The target is a YbjN domain-containing protein from Rhodopirellula baltica.

Target sequence: MEPFVPAIWNVLHDGGIQRIEGTIPGDIHVHVSIEYLRERFGDEGDTIIVTLFDCDVFSHRLNNAEHAVSDLTAIANESLTILSTEMEGPLCRVFTGVGVLEVRCDGGAISLDSGRNVSLEELISVAEAYLDEWELRSKSSR

Starting binder sequence: MTDEELEEVARKILPELAPVLARTTDYEEILAPLEEALAKYVPEDFKDDILRVHRRQQREEPGNSTLRRVFSIMWVFVRR

Predicted starting complex, target first:
């Protein structure tokens, strides 16, 4: 079990899936829009890209649907929000509020749409900085 | 609120959100039922408690937990 990939999804909580590129089986590139984190990097661009290596499962099932959808363009058109993750054996299940995205792959990486590579620890650090600022604003308004 | 108290709240909120989640693809439609459920079970200012859970969830290895799903939705509401 590779805990790195679920951790990537967790730090991108509240992010919107905007575009998905690649093939199954193969590498998948998921473009995530999460403005309050993305803007903190300074690089021009709007998205954070999750690259998933050697995926053999990538599908989404709406809560009320009998069957999952595996067409990447169709999944991207749902404008899904990343909420939480869980593991079912080697399968990473990403809760989207309106359904579950299932992913099985051999690892992942993070980059910005500017081309800059980002480590998981760097992304976590940026997210924590945002939360620290949010907390200060919240306490100031009380 | 302790973590145990927050989990009890989440368990009470889940049944009120589940029907909405099953029928809509519009996340904004989830927020009104969530607000009503929170008003019923959480007296005031739970933002610090939800932030604490959110920070923990960002760093934790994922578990198989329905409660994590409820907390993730609550953070989206609180952050706004």
């Amino acid at each position: 079990m590779e805990p790195f990939v679920p951790a990537i999804w967790n730090v991108l909580h509240d992010g919107g899936i905007q575009r998905i590129e690649g093939t199954i089986p193969g590498d998948i590139h998921v473009h995530v829009s999460i403005e309050y984190l993305r803007e903190r990097f300074g690089d021009e661009g709007d998205t954070i890209i999750v690259t998933l290596f050697d995926c053999d499962v990538f599908s989404h099932r709406l809560n009320n649907a009998e069957h999952a959808v595996s067409d990447l363009t169709a999944i991207a058109n749902e404008s899904l929000t990343i909420l939480s993750t869980e593991m079912e054996g080697p399968l990473c299940r990403v809760f989207t509020g309106v359904g579950v995205l299932e992913v099985r792959c051999d690892g992942g990486a993070i980059s910005l749409d500017s081309g800059r590579n980002v480590s998981l620890e760097e992304l976590i650090s940026v997210a924590e900085a945002y939360l620290d600022e949010w907390e200060l604003r919240s306490k100031s308004s009380r | 609120m302790t973590d145990e108290e927050l989990e009890e709240v989440a368990r009470k909120i889940l049944p009120e959100l589940a029907p909405v989640l099953a029928r809509t693809t519009d996340y904004e439609e989830i927020l009104a039922p969530l607000e009503e459920a929170l008003a019923k079970y959480v007296p005031e200012d739970f933002k610090d408690d939800i932030l604490r859970v959110h920070r923990r969830q960002q760093r934790e290895e994922p578990g198989n937990s329905t409660l994590r799903r409820v907390f993730s939705i609550m953070w989206v509401f609180v952050r706004r």

All structures and binding effects here are computed predictions, and experiments might show something different.

In the starting binder, Lys47 rests against the target's Trp134, Arg59 forms a salt bridge with its Glu128, and Glu61 touches its Pro3. Do Lys47→Arg, Arg59→Lys and Glu61→Asn compromise binding? Yes, severely, by prediction. The candidate has no reliable placement on the target, so the starting design remains the running best. Two substitutions conserve charge, but arginine and lysine differ in reach and hydrogen bonding, which may matter here.

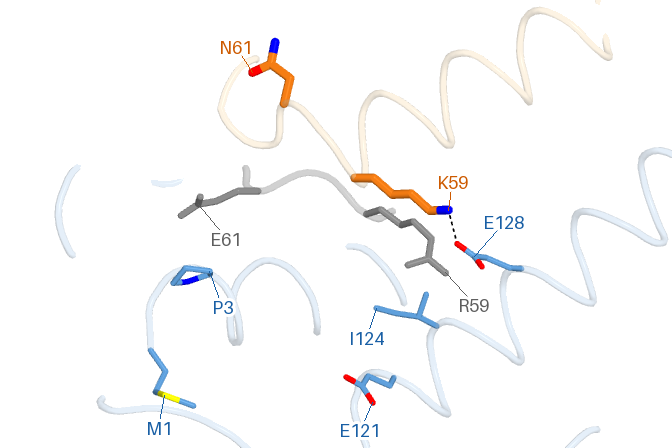
Arg59→Lys and Glu61→Asn near the target's Pro3 and Glu128, with old side chains gray, new ones orange and target residues blue. Dashes in these pictures mark polar contacts in a single prediction; some don't hold up in repeat predictions, and the text doesn't count them.

The binder's His54 hydrogen-bonds to the target's His13, Arg55 pairs with its Glu128, Asp132 and Glu135, Arg59 also reaches Glu128, and Glu60 grazes its Asn10. Is binding worse or better with His54→Phe, Arg55→Lys, Arg59→Lys and Glu60→Ser? Much worse, as modelled, with no dependable pose. Phenylalanine cannot make the histidine's hydrogen bond, and lysine may span several carboxylates less well than arginine.

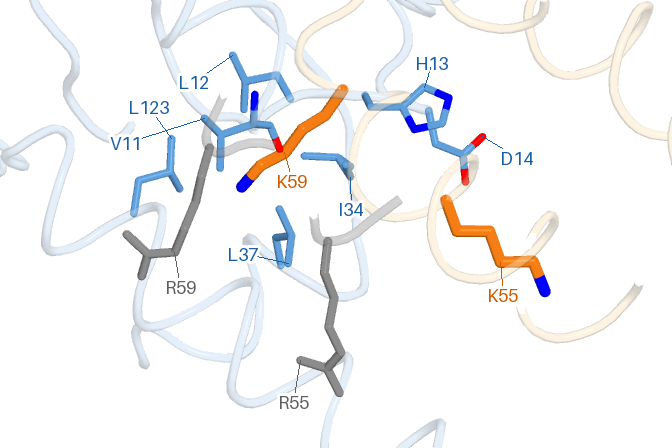
Arg55→Lys and Arg59→Lys overlaid on the earlier pose, with target residues including Val11, His13 and Asp14.

Binder Leu51 nestles among target Leu131, Trp134 and Glu135, while Arg69 pairs with target Glu86 and lies against Phe95. Binder Lys47 and Glu61 touch target Trp134 and Pro3. Could Lys47→Val, Leu51→Lys, Glu61→Val and Arg69→Phe weaken the interaction? Yes, a large loss is predicted, and the binding position becomes uncertain. Putting a charge at position 51, against greasy side chains, is one plausible cause.

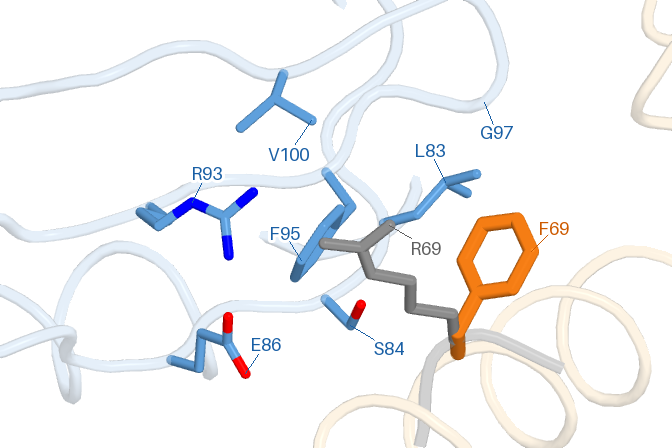
Arg69→Phe beside the target's Leu83, Glu86, Arg93 and Phe95.

Binder Gln58 only brushes the target around Val11, Ala127 and Leu131, and Leu67 has no lasting contact. Arg69, despite its salt bridge, sits near the target's like-charged Arg93, and Val76 meets its Asp14. Should Gln58→Leu, Leu67→Val, Arg69→Tyr and Val76→Ser be avoided? No, they boost predicted binding, and this candidate becomes the running best.

Leu58 settles against target Val11, Ala127 and Leu131, Tyr69 lies on target Leu83 and Phe95, and Ser76 hydrogen-bonds to target His13 and Asp14. Val67 stays uninvolved. The gain probably reflects better matching of nonpolar and polar surfaces, though no single substitution can claim it.

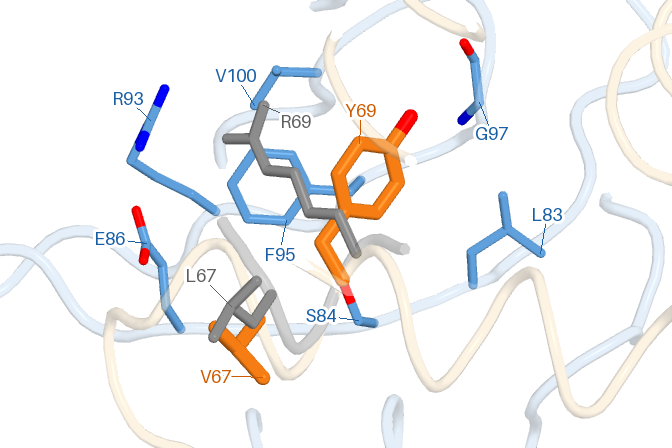
Arg69→Tyr and Leu67→Val, with the target's Leu83, Glu86, Arg93 and Phe95.

The binder's Thr25 touches target Val98, Asp26 has no regular partner, Asp48 pairs with target Arg142, and Trp75 lies against target His13, Leu131 and Trp134. Is there any binding benefit from Thr25→Met, Asp26→Leu, Asp48→Trp and Trp75→Phe? None; the set is a major predicted liability, yielding no trustworthy complex. Removing a salt bridge and shrinking a well-surrounded ring could both contribute.

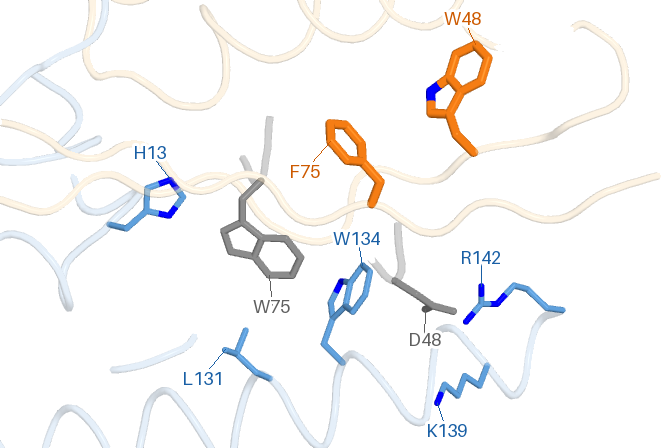
Trp75→Phe and Asp48→Trp overlaid on the earlier pose, with target His13, Leu131, Trp134 and Arg142.

Binder Ala22 skims target Asn63 and Asn64, Gln57 has a backbone hydrogen bond with target Asn10, and Ser65 just reaches target Glu86. Is the variant with Ala22→Arg, Gln57→Ser and Ser65→Ala a weaker or stronger partner? Stronger, the prediction suggests, and it takes over as the running best. Ala65 sits against target Glu86 and binder Ile30 gains contact with target Gly97, but Arg22 remains marginal and Ser57 loses the hydrogen bond. These contacts do not clearly explain the gain.

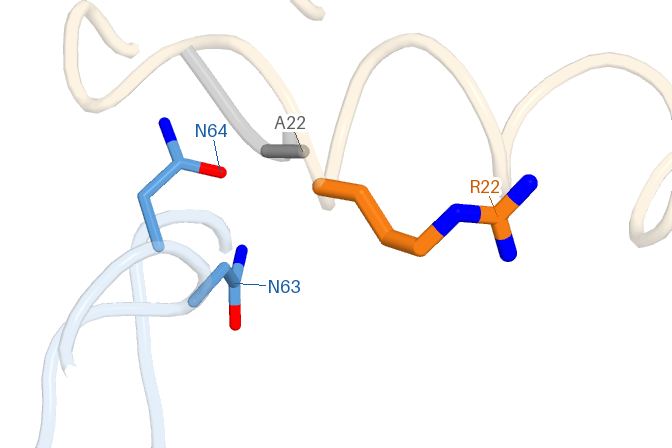
Ala22→Arg next to the target's Asn63 and Asn64.

Binder Asp45 pairs with target Arg142, and Arg55 lies along target Leu131 while pairing with Asp132 and Glu135. Binder Leu58 contacts target Val11 and Ala127, and Arg68 grazes target Asn10, Ser84 and Thr85. Do Asp45→Ala, Arg55→Leu, Leu58→Phe and Arg68→Glu compromise binding? Yes, predicted binding falls steeply, and no credible pose emerges. Neither alanine nor leucine can keep a salt bridge, and phenylalanine may be too bulky at 58.

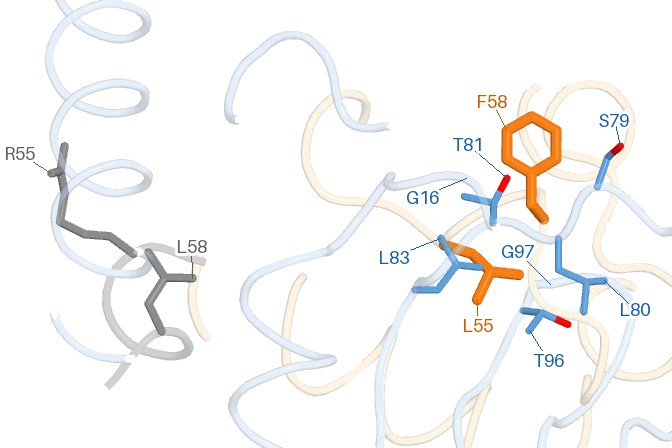
Leu58→Phe and Arg55→Leu overlaid on the earlier pose, with target residues including Thr81, Leu83 and Thr96.

Binder Leu51 and Arg55 share the target's Leu131, while Asp26 and Arg68 have only glancing contacts, near target Val98 and Thr85 respectively. Is binding worse or better with Asp26→Glu, Leu51→Asn, Arg55→Trp and Arg68→Met? Far worse, by prediction, with the placement unresolved. The target helix here mixes nonpolar and acidic side chains, so losing both a leucine and a positive charge probably suits it poorly.

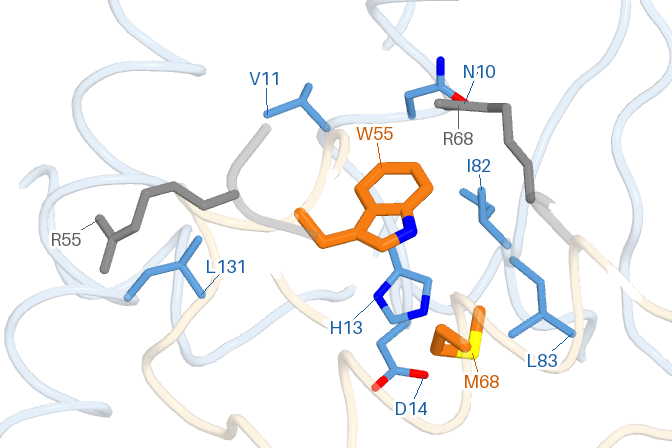
Arg55→Trp and Arg68→Met overlaid on the earlier pose, with target residues including His13, Leu83 and Leu131.

The binder's Pro33 and Glu35, in its second helix, make no sustained target contact. His54 rests against target His13 and Leu131, and Ile73 scarcely reaches target Leu83. Could Pro33→Ala, Glu35→Arg, His54→Asn and Ile73→Leu weaken the interaction? Unlikely; they are predicted to strengthen it, and all are carried forward in the new running best.

Asn54 hydrogen-bonds to target His13 and Leu73 makes firm contact with target Leu83, suggesting a better fit at both sites. Ala33 and Arg35 remain off the interface, although replacing proline may steady the helix. Elsewhere, binder Asp48 gains a hydrogen bond to target Ser138, while Asp45 and Arg79 lose salt bridges.

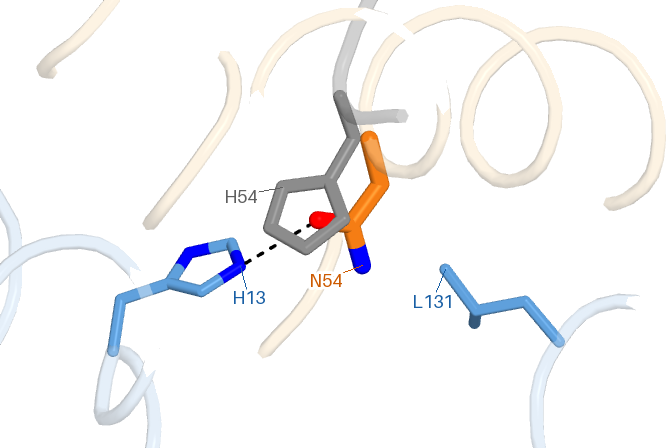
His54→Asn beside the target's His13 and Leu131.

Binder Arg22 skims target Asn63 and Asn64, and Tyr27 covers target Thr81 and Leu83. Leu51 and Arg55 still flank target Leu131, with Arg55 paired to Asp132. Should Arg22→Ser, Tyr27→Phe, Leu51→Ala and Arg55→Lys be avoided? As a set, yes: modelled binding drops sharply and no pose is convincing. Alanine probably leaves a gap beside target Trp134, and keeping a positive charge at 55 does not rescue the candidate.

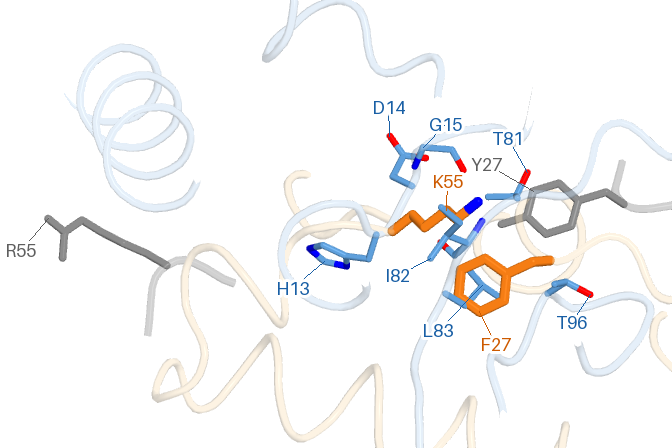
Tyr27→Phe and Arg55→Lys overlaid on the earlier pose, with target residues including His13, Thr81 and Leu83.

Near the binder's C-terminus, Ser76 hydrogen-bonds to target Asp14 and Arg80 forms a salt bridge with it. Arg79 touches target Asp14 and Tyr36 and hydrogen-bonds to Tyr130, while Arg55 pairs with target Asp132. Is there any binding benefit from Arg55→Glu, Ser76→Val, Arg79→Gly and Arg80→Glu? None; a heavy penalty is predicted, with no reliable arrangement. Both new glutamates would face aspartates, making repulsion a likely factor.

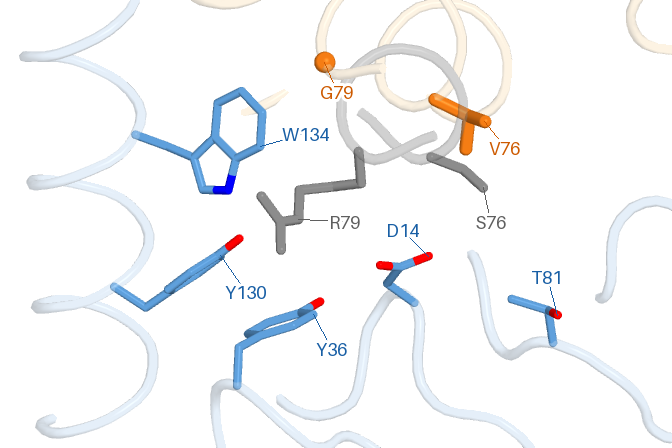
Arg79→Gly and Ser76→Val, with the target's Asp14, Tyr36 and Tyr130.

Binder Leu58 fits against target Val11, Ala127 and Glu128, Arg59 bridges target Glu121 and Glu128, and Leu73 meets target Leu83. Is the variant with Leu58→Ala, Arg59→Tyr and Leu73→Gln a weaker or stronger partner? Much weaker, it appears from the modelling, which cannot place it with assurance. Giving up nonpolar bulk and charge pairing together probably costs too much.

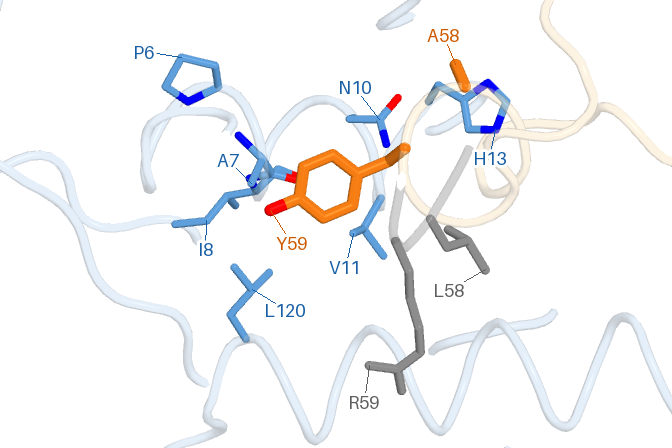
Arg59→Tyr and Leu58→Ala overlaid on the earlier pose, with target residues including Asn10, Val11 and His13.

The binder's Trp75 is now surrounded by target His13, Asp14, Tyr130, Leu131 and Trp134, and hydrogen-bonds to Tyr36. Nearby Arg79 bonds to target Tyr130, whereas Thr24 only grazes target Asn64 and Pro62 has no stable contact. Do Thr24→Glu, Pro62→Asn, Trp75→Phe and Arg79→Tyr compromise binding? Yes, greatly, by prediction.

Phe75 touches target His13, Asp14 and Tyr36 but loses Tyr130, Leu131 and Trp134, and it cannot hydrogen-bond. Tyr79 shifts to target Trp134, while Glu24 and Asn62 find no partner. The smaller ring at 75 probably underfills its site.

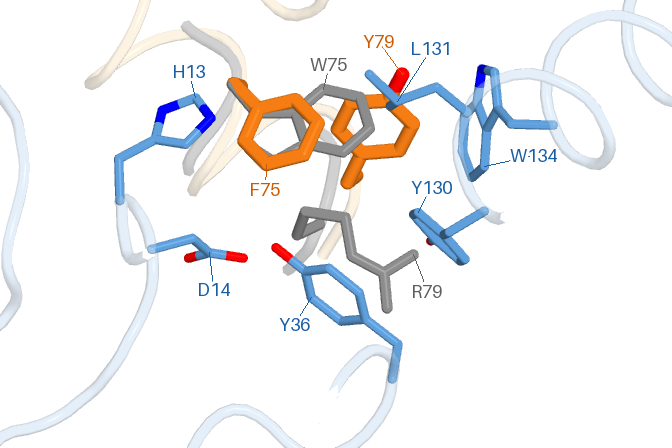
Trp75→Phe and Arg79→Tyr among the target's His13, Tyr36, Tyr130 and Trp134.

Binder Leu21 has a backbone hydrogen bond with target Asn63, and Arg22 lies loosely alongside. Leu58 contacts target Val11 and Ala127, and Glu61 no longer has a partner. Is binding worse or better with Leu21→Tyr, Arg22→Leu, Leu58→Ala and Glu61→Asp? Far worse, as computed. The binder adopts a different pose, with Tyr21 at target Asn10 and His13, Leu22 at target Ala127, and Ala58 and Asp61 disengaged. Shrinking Leu58 may let these other residues take over its part of the target.

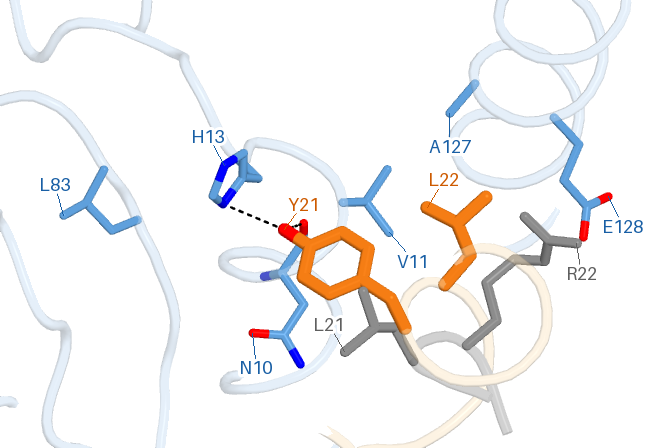
Leu21→Tyr and Arg22→Leu, with the old binder overlaid on the new pose, near target Asn10, His13 and Ala127.

Binder Asn54 hydrogen-bonds to target His13, Arg22 skims target Asn63 and Asn64, and neither Lys40 nor Phe77 engages the target consistently. Could Arg22→Ala, Lys40→Arg, Asn54→Leu and Phe77→Glu weaken the interaction? Yes, a large weakening is expected. The pose shifts, none of the new residues holds a contact, and binder Leu21 and Arg23 lose their backbone bonds to target Asn63 and Asn64. Leucine's inability to hydrogen-bond may matter, and Glu77 could disturb the binder's own fold.

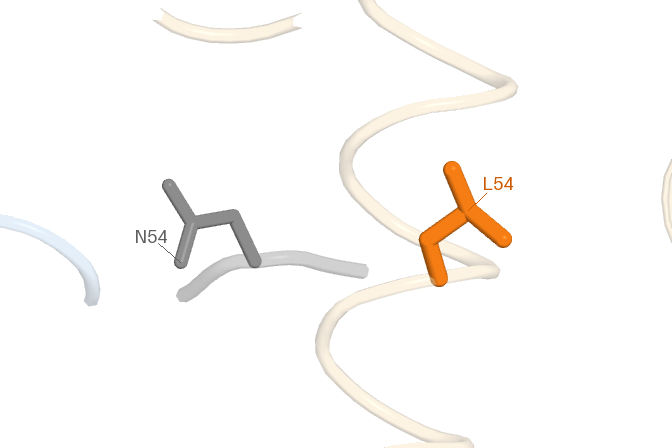
Asn54→Leu, with the old binder overlaid on the new pose and no target residue near enough to draw.

Binder Tyr27 lies on target Thr81 and Leu83, Glu61 is unpaired, and Arg79 touches target Asp14 and Tyr36 while bonding to Tyr130. Should Tyr27→Phe, Glu61→Gln and Arg79→Tyr be avoided? Together, yes; predicted binding drops a long way. Phe27 moves to target Val98, Gln61 merely brushes target Pro6, Asn10 and Thr85, and Tyr79 loses hold altogether. A rigid ring seems a poor replacement for arginine's long, flexible reach.

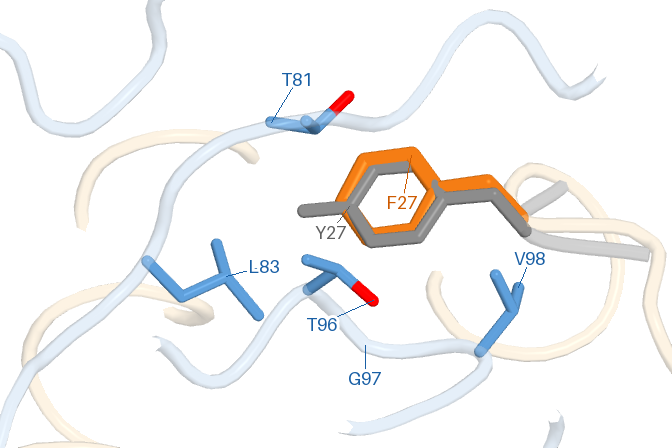
Tyr27→Phe with the target's Thr81, Leu83 and Val98.

Binder Tyr27 and Ile30 cover target Thr81, Leu83, Gly97 and Val98 between them. Arg22 stays marginal near target Asn63, and Arg55 pairs with target Asp132. Is there any binding benefit from Arg22→Lys, Tyr27→His, Ile30→Leu and Arg55→Trp? None; the predicted loss is large and the pose indeterminate. Tryptophan forfeits the salt bridge, and histidine may be too polar for target Leu83.

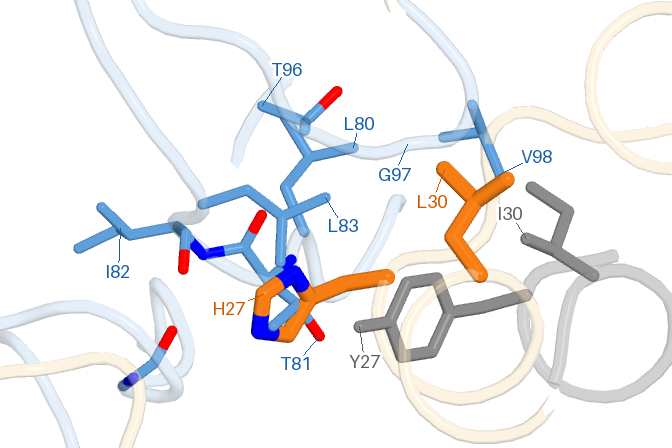
Tyr27→His and Ile30→Leu overlaid on the earlier pose, with target Thr81, Leu83, Gly97 and Val98.

Binder Asn54 bonds to target His13, Leu58 contacts target Val11 and Ala127, Tyr69 lies on target Leu83 and Phe95, and Arg22 skims target Asn63. Is the variant with Arg22→Ala, Asn54→Gly, Leu58→Gln and Tyr69→Arg a weaker or stronger partner? Far weaker, in the prediction. The pose shifts, Ala22, Gly54 and Gln58 have no lasting contacts, and Arg69 touches target Ser84 and Phe95 but not Leu83. Positions 58 and 69 have reverted to their starting residues, which fits the idea that nonpolar contact helps there.

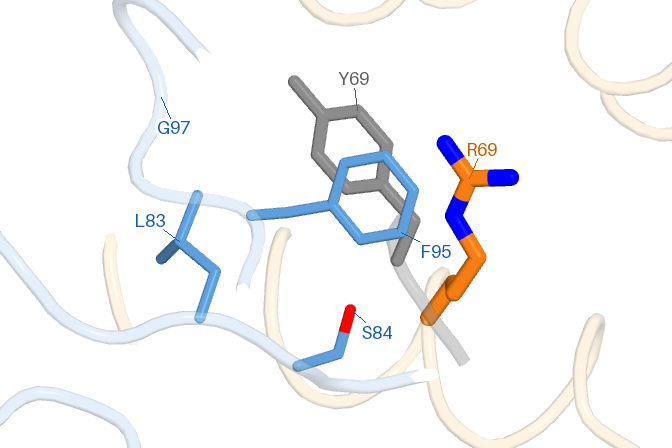
Tyr69→Arg beside the target's Leu83, Ser84 and Phe95.

The overall best is the candidate that introduces Ala33, Arg35, Asn54 and Leu73. It also inherits Leu58, Val67, Tyr69 and Ser76, along with Arg22, Ser57 and Ala65. It is predicted to bind far better than the starting design, with a confidently modelled interface.

Final binder sequence: MTDEELEEVARKILPELAPVLRRTTDYEEILAALREALAKYVPEDFKDDILRVNRRSLREEPGNATVRYVFSLMWSFVRR

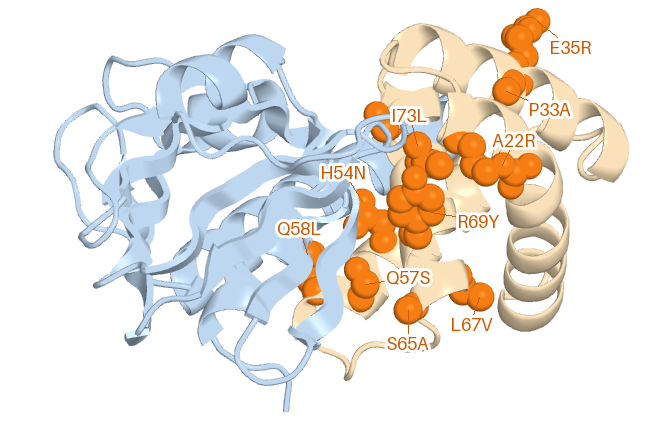
The whole final complex, with the target pale blue, the binder pale orange and side chains that differ from the start as orange spheres.

Because substitutions always come in groups, the preferences at individual positions are inferences. Along the target's C-terminal helix, the predictions favor leucines at binder positions 51 and 58, facing target Leu131 and Trp134, and Val11 and Ala127, respectively. They favor arginines at 55 and 59 for the target's Asp132, Glu121 and Glu128, and an acidic residue at 48 for its Arg142.

Around target His13, Asp14 and Tyr36, they favor the large ring of binder Trp75, small hydrogen-bonding side chains such as Asn54 and Ser76, and arginines at 79 and 80. The target's Leu83, Phe95 and Val98 are best covered by aromatic or aliphatic groups, supplied by binder Tyr27, Ile30, Tyr69 and Leu73.

The predictions disfavor candidates that shrink the key leucines or make them polar, remove hydrogen bonding at 54, put acids opposite the target's aspartates, or replace the arginines at 55, 59 or 79. Even the mild-looking Arg55→Lys, Arg59→Lys, Tyr27→Phe and Trp75→Phe appear only in candidates predicted to bind much worse.